# Shaping a two-helix minibinder against an LEA-2 domain protein

The starting design is a 74-residue minibinder whose two helices lie against a bacterial late embryogenesis abundant (LEA-2) domain protein. All structures and outcomes here come from computational prediction and may not reflect real binding.

Target: MRTLHCFLIFISIMVSLSCSRSGLEKMKEECSADIKDVRVERADLFGVLIQVDVVISNPTPNTATIRRVDYDVYVEDKLVDTHSRDEYIELIKGGNTPLTVPINLSYQSIEHIRPDATGQRTVNLRIEGSIIMSRGMGKIAIDFDFEGPVVL

Starting design: SDEEFFRKMARQLELFLEVGIAFFLRALGAALAASGSGGSASAREALRRFLEDLARQLREFERYVVREFRRAQQ

The predicted pose of the binder on its target:
């Protein structure tokens, strides 16, 4: 009687752990992150602040907490910044979660770029990043990237 | 070298003025569009804010240049 009860409790725990891991595996497979907007927010004497709007799509009925965003920033294929930001945002079940990520470009990183005939400077910006999320004891990462022209 | 340092600082200021003026003109255009018939008052306010911000940033940049020059002299 006691031995059978302990075994059933252990099996129940193992099944529960398996279900939690399955939910995270589905989120890793089905969640995605897309960049919706890239804009110059301001220019100051030290550089340019660019805001990147990311939308995380979660079609699953499961949630997780965004813990960190890690990203590399390239200007004209040259790495200019590597950054990590702590976040504490709960992912929306069966929906879209917005996230804004800042990029500071120093004037040194763009000094070689010449204005065009209209006086505008356009840089090819490439961003490669990961959104680190947790659910219980498990963690997953969802990658995002962007490459395109940004007018300064 | 001192020459390289000041060339670098001058280039940074030049880029700020070029990029900052473009940003100001975009912001001014947006302010004029939003105010409709009140364009001249909105333009004066946008210009005043720009000039105040520029003056503040130039003072901060002067302090930054002095600080970085002292560091480079060690």
């Amino acid at each position: 009687m006691r031995t059978l009860h302990c075994f059933l409790i252990f099996i129940s725990i193992m099944v529960s752990l398996s279900c939690s891991r399955s939910g995270l595996e589905k989120m890793k497979e089905e969640c995605s992150a897309d960049i919706k907007d890239v804009r110059v927010e301001r220019a100051d004497l030290f550089g340019v602040l660019i805001q990147v709007d990311v939308v995380i799509s979660n079609p699953t009925p499961n949630t997780a907490t965004i813990r960190r965003v890690d990203y590399d920033v390239y200007v004209e294929d040259k790495l200019v910044d590597t950054h990590s930001r702590d976040e504490y945002i709960e992912l929306i079940k069966g929906g879209n979660t917005p996230l804004t990520v800042p990029i500071n470009l120093s004037y040194q990183s763009i000094e070689h770029i010449r204005p065009d005939a209209t006086g505008q400077r356009t840089v090819n910006l490439r961003i490669e990043g990961s959104i680190i999320m947790s659910r219980g004891m498990g963690k997953i990462a969802i990658d995002f990237d962007f490459e395109g022209p940004v007018v300064l | 070298s001192d020459e390289e340092f000041f060339r670098k600082m001058a280039r940074q200021l030049e880029l700020f003025l070029e990029v900052g003026i473009a940003f100001f003109l975009r912001a001014l255009g947006a302010a004029l569009a939003a105010s409709g018939s009140g364009g001249s008052a909105s333009a004066r306010e946008a210009l005043r804010r720009f000039l105040e911000d520029l003056a503040r940033q130039l003072r901060e940049f002067e302090r930054y240049v002095v600080r970085e020059f002292r560091r480079a002299q060690q």

The binder's first helix lays L15, F16 and V19 against target Y107, while E18 forms a salt bridge with target R121 and F23 rests on a strand. From the second helix, Q57, L58, F61 and Y64 meet the target loop carrying L45 and F46. This design begins as the current lead.

## Along the first helix and around the target's L45 loop

Round 1 changes R to Y at position 11 and R to L at position 26. The predicted effect is a large drop in binding. Both sit on the first helix, where R11 hydrogen-bonds to the backbone of target E111 and R26 grazes target L152. The variant has no reliable pose, so neither replacement can be singled out.

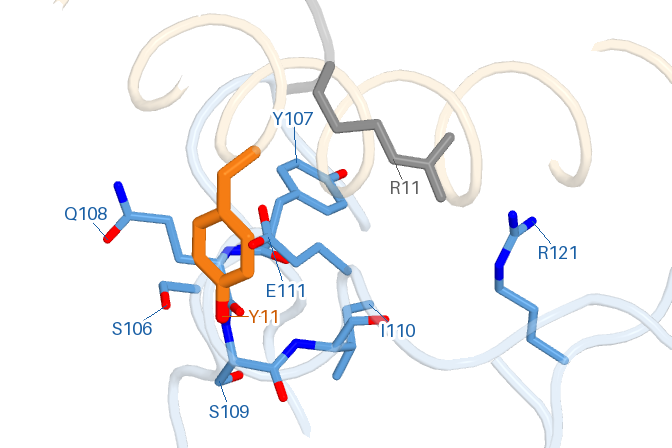
R to Y at position 11, overlaid on the earlier pose near target Y107, E111 and R121, with the old side chain gray, the new one orange and target residues blue. Each close-up shows one of several predicted models, with close polar atoms joined by dashes; some don't hold up in repeat predictions, and the text doesn't count them.

Round 2 introduces Q to K at position 12, L to M at 15, F to L at 16 and Q to M at 57, a major setback for predicted binding. Both glutamines hydrogen-bond to the backbone of target L45, which methionine's side chain cannot do, and leucine offers target Y107 less surface than F16. No dependable pose emerges to check these explanations.

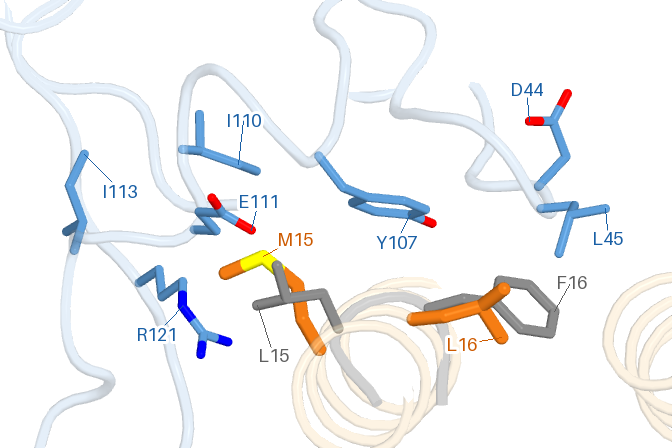
L to M at position 15 and F to L at 16, near target L45, Y107 and E111.

Round 3 tries F to T at position 23 and F to R at 61, and modelled binding is weaker than the lead's. F23 covers target V40, E41 and R42, and F61 covers target L45. Polar replacements plausibly suit these spots less well, though the variant's placement is uncertain.

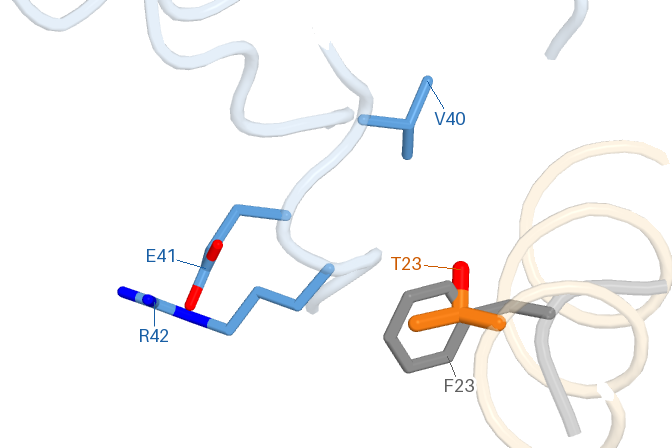
F to T at position 23, beside target V40, E41 and R42.

Round 4 combines Q to R at position 12, G to K at 20, F to I at 23 and F to W at 61. Modelling suggests better binding, and this becomes the current lead. K20 hydrogen-bonds to the backbone of target A43, which glycine only brushed. I23 keeps target V40 and R42 and trades E41 for A43, which binder V19 now reaches too. W61 stays on target L45, while R12 gives up glutamine's hydrogen bond there. Fuller coverage of A43 may help, but no mutation earns the credit alone.

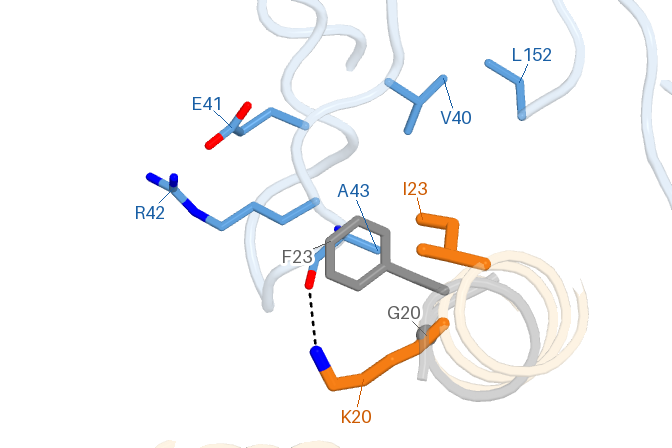
F to I at position 23 and G to K at 20, near target V40, R42 and A43.

Round 5 makes R to Y at position 12, L to V at 15, K to Y at 20 and R to W at 26. Here the mutations lower predicted binding. Y12 gains contact with target Y107 and Q108, and V15 adds target I110. However, Y20 and W26 lose hydrogen bonds to the backbones of target A43 and L152, which may outweigh the added packing.

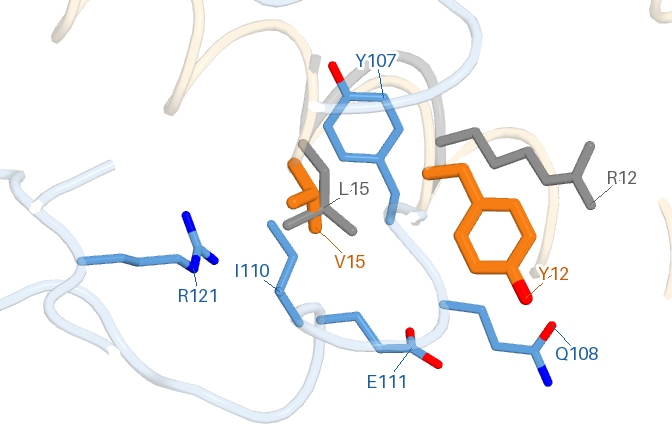
L to V at position 15 and R to Y at 12, near target Y107, Q108 and I110.

## The face opposite target A43 and Y107

Round 6 brings F to I at position 16, E to K at 18, K to P at 20 and Q to H at 57. The predicted grip is much looser, with no trustworthy pose. Lysine puts a positive charge where E18 paired with target R121, and proline tends to break helices. Either could hurt, as could losing the packing of F16 and Q57 on target L45.

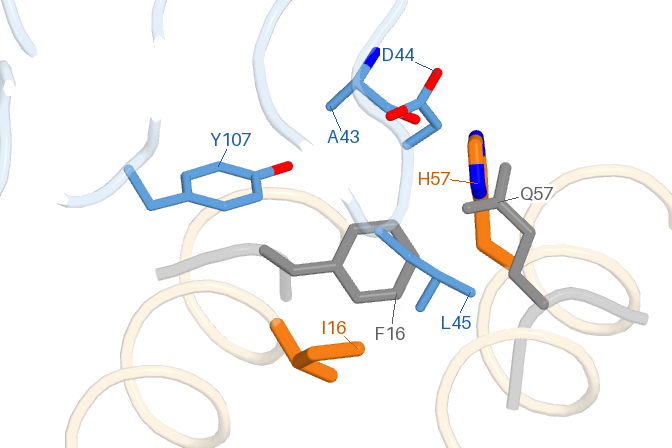
Q to H at position 57 and F to I at 16, overlaid on the earlier pose near target D44, L45 and Y107.

Round 7 changes L to Q at position 15, F to L at 16, A to I at 22 and E to S at 60. The computed effect is sharply reduced binding, and the pose is unresolved. A22 and E60 only skim the target, so the likelier cause is a polar residue and a smaller one replacing the hydrophobic pair on target Y107.

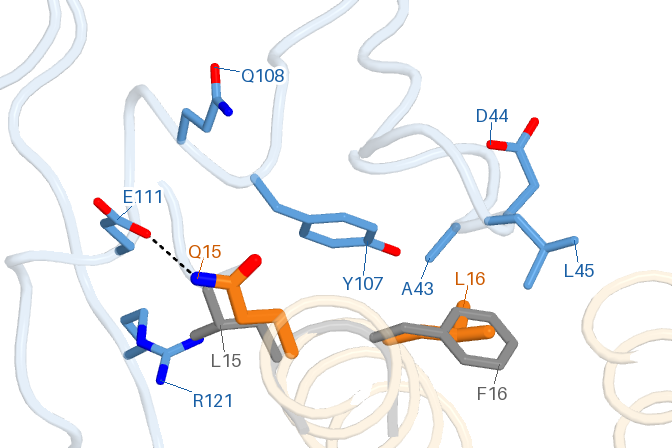
F to L at position 16 and L to Q at 15, near target L45, Y107 and E111.

Round 8 introduces F to W at position 16 and Q to F at 57, a severe setback for expected binding. The binder shifts. W16 hydrogen-bonds to the backbone of target A43 but leaves target L45 and Y107. F57 still touches target L45, without glutamine's hydrogen bond. These larger rings may not fit the original arrangement.

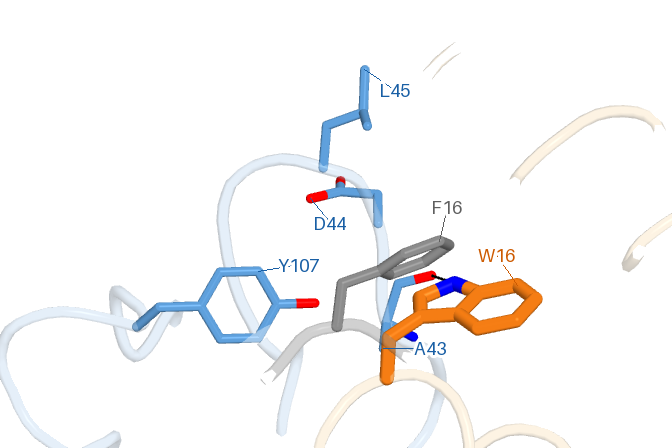
F to W at position 16, near target A43, D44, L45 and Y107.

## The first helix, on and off the contact face

Round 9 tries M to E at position 9 and A to E at 27, and modelled binding is stronger than the lead's. Both mutations carry forward. Neither position touches the target steadily, before or after, so the contacts do not explain the gain.

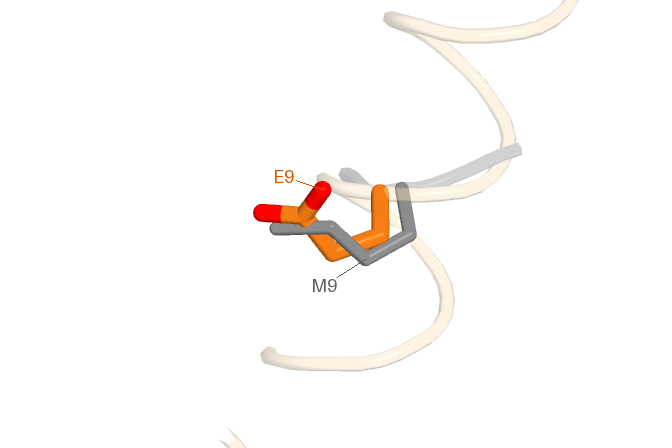
M to E at position 9, with no target residue close enough to draw.

Round 10 combines L to Y at position 15, E to W at 18, K to F at 20 and Y to L at 64. Modelling suggests far poorer binding and yields no reliable pose. The mutations remove the charge that pairs with target R121, the hydrogen-bond donor to target A43 and the ring resting on target F46. Any of these losses could contribute.

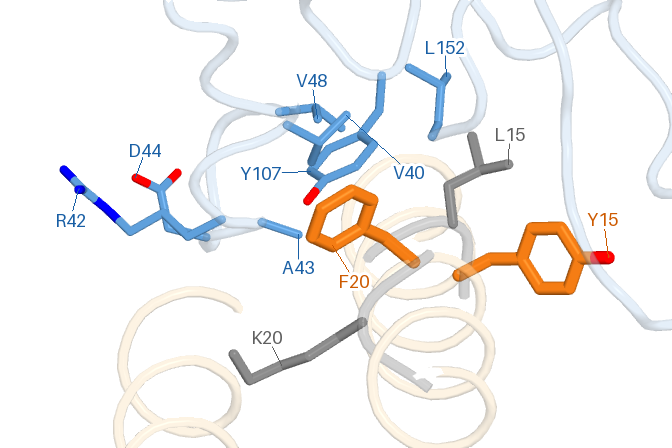
L to Y at position 15 and K to F at 20, overlaid on the earlier pose near target A43 and Y107.

Round 11 makes V to A at position 19 and W to L at 61. Here the pair lowers predicted binding. V19 nestles among target A43, Y107 and L152, whereas alanine makes only glancing contacts. L61 still meets target L45, but with a smaller side chain. Less hydrophobic filling is a reasonable explanation.

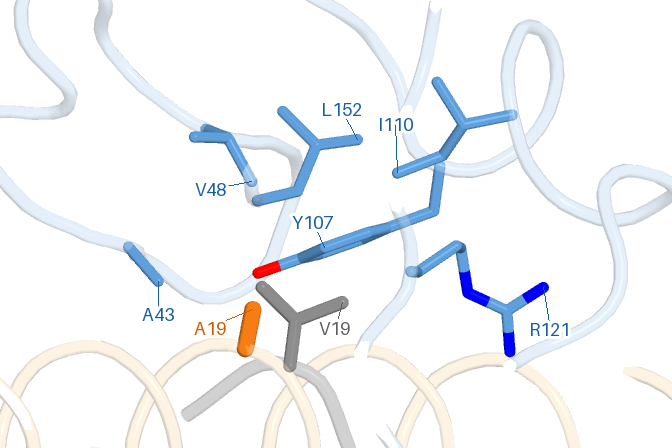
V to A at position 19, near target A43, V48, Y107 and L152.

Round 12 brings L to Y at position 15, E to D at 18, K to Y at 20 and Q to M at 57. The expected grip is far looser. Y15 adds a hydrogen bond to the backbone of target I110, and D18 preserves the salt bridge with target R121. But Y20 and M57 lose their hydrogen bonds, and binder V19 leaves target Y107. Local gains apparently fail to offset losses elsewhere.

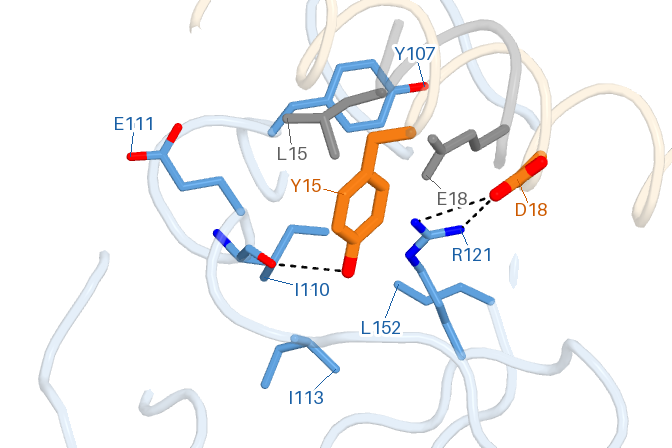
L to Y at position 15 and E to D at 18, near target Y107, I110 and R121.

Round 13 changes R to H at position 11, L to R at 15, F to Y at 16 and I to F at 23. The predicted effect is greatly reduced binding. H11 hydrogen-bonds to target E111, Y16 keeps phenylalanine's partners, and F23 covers more of the strand. R15, though, sits close to target R121, so charge repulsion may contribute. Binder V19 also loses target L152.

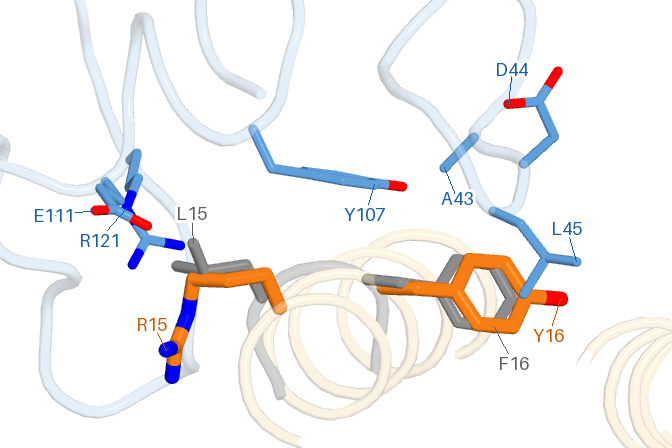
F to Y at position 16 and L to R at 15, near target L45, Y107 and R121.

## The second helix and the rim of the site

Round 14 introduces A to L at position 46 and A to R at 72, an improvement for predicted binding that becomes the current lead. Both lie on the binder's second helix, without steady target contact in either form, so the contacts leave the gain unexplained. K20 even loses its hydrogen bond to target A43, suggesting that bond is dispensable.

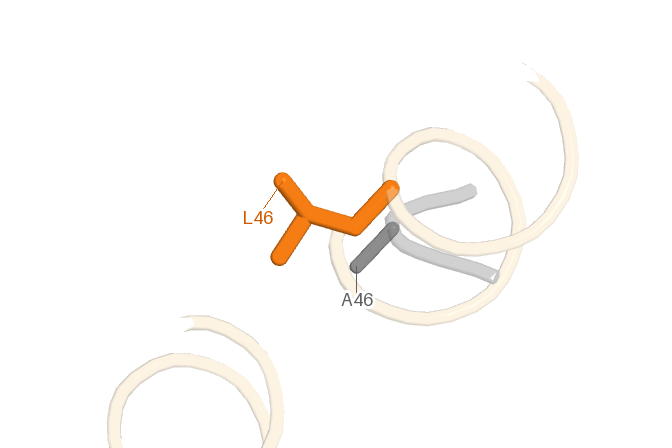
A to L at binder position 46, with no target residue close enough to draw.

Round 15 tries L to E at position 15 and Q to M at 57, and modelled binding is much weaker than the lead's. No credible pose is found. Glutamate puts a negative charge where leucine lay against target Y107 and E111, and methionine cannot make Q57's hydrogen bond to target L45. Both are plausible causes.

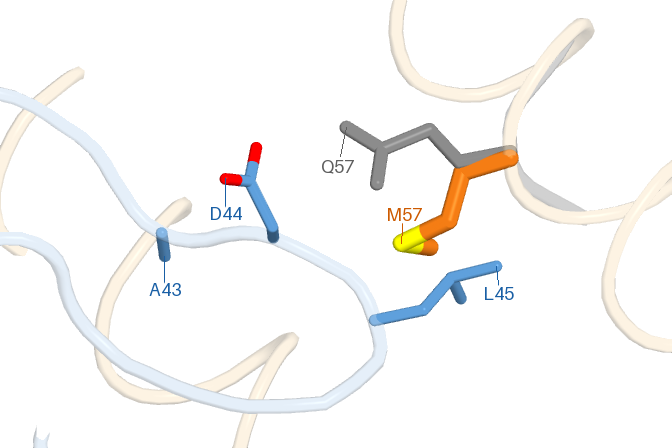
Q to M at position 57, overlaid on the earlier pose near target A43, D44 and L45.

Round 16 combines R to F at position 12 and R to Y at 26. Modelling suggests poorer binding. In the current lead, R12 hydrogen-bonds to the backbone of target L45, and R26 to that of target L152. F12 rests on target Y107 and Q108 instead, while Y26 only brushes target Q120. Arginine's long reach and polar tip seem better suited here.

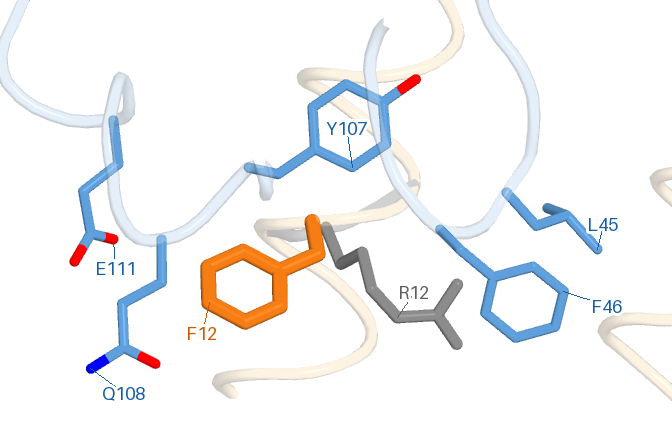
R to F at position 12, near target L45, F46, Y107 and Q108.

## What this target wants

The best design overall comes from round 14 and also carries the mutations of rounds 4 and 9. It is predicted to bind far better than the start, with a confidently modelled interface.

Final design: SDEEFFRKEARRLELFLEVKIAIFLRELGAALAASGSGGSASARELLRRFLEDLARQLREWERYVVREFRRRQQ

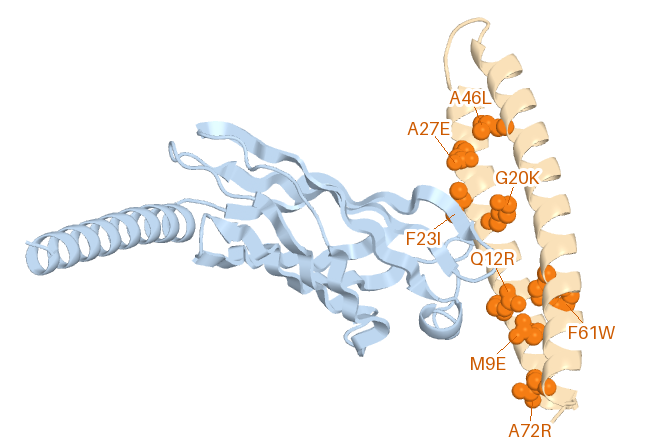
The final complex, with the target pale blue, the binder pale orange and side chains that differ from the start as orange spheres.

Because mutations always come in groups, preferences at single positions are inferences. The predictions favor a hydrophobic center of binder L15, F16 and V19 against target Y107, with I23 on target V40 and A43. They also favor aromatic W61 and Y64 over target L45 and F46.

Around that center, they favor polar anchors: Q57 and R12 bonding to the backbone of target L45, R11 to that of E111, R26 to that of L152, and acidic E18 opposite target R121.

They disfavor charge at binder position 15, resizing F16, shrinking V19 and W61 together, and trading polar anchors for hydrophobic side chains. Every variant that replaces F16 or Q57 is predicted to bind far worse, while changes away from the contact face remain worth exploring.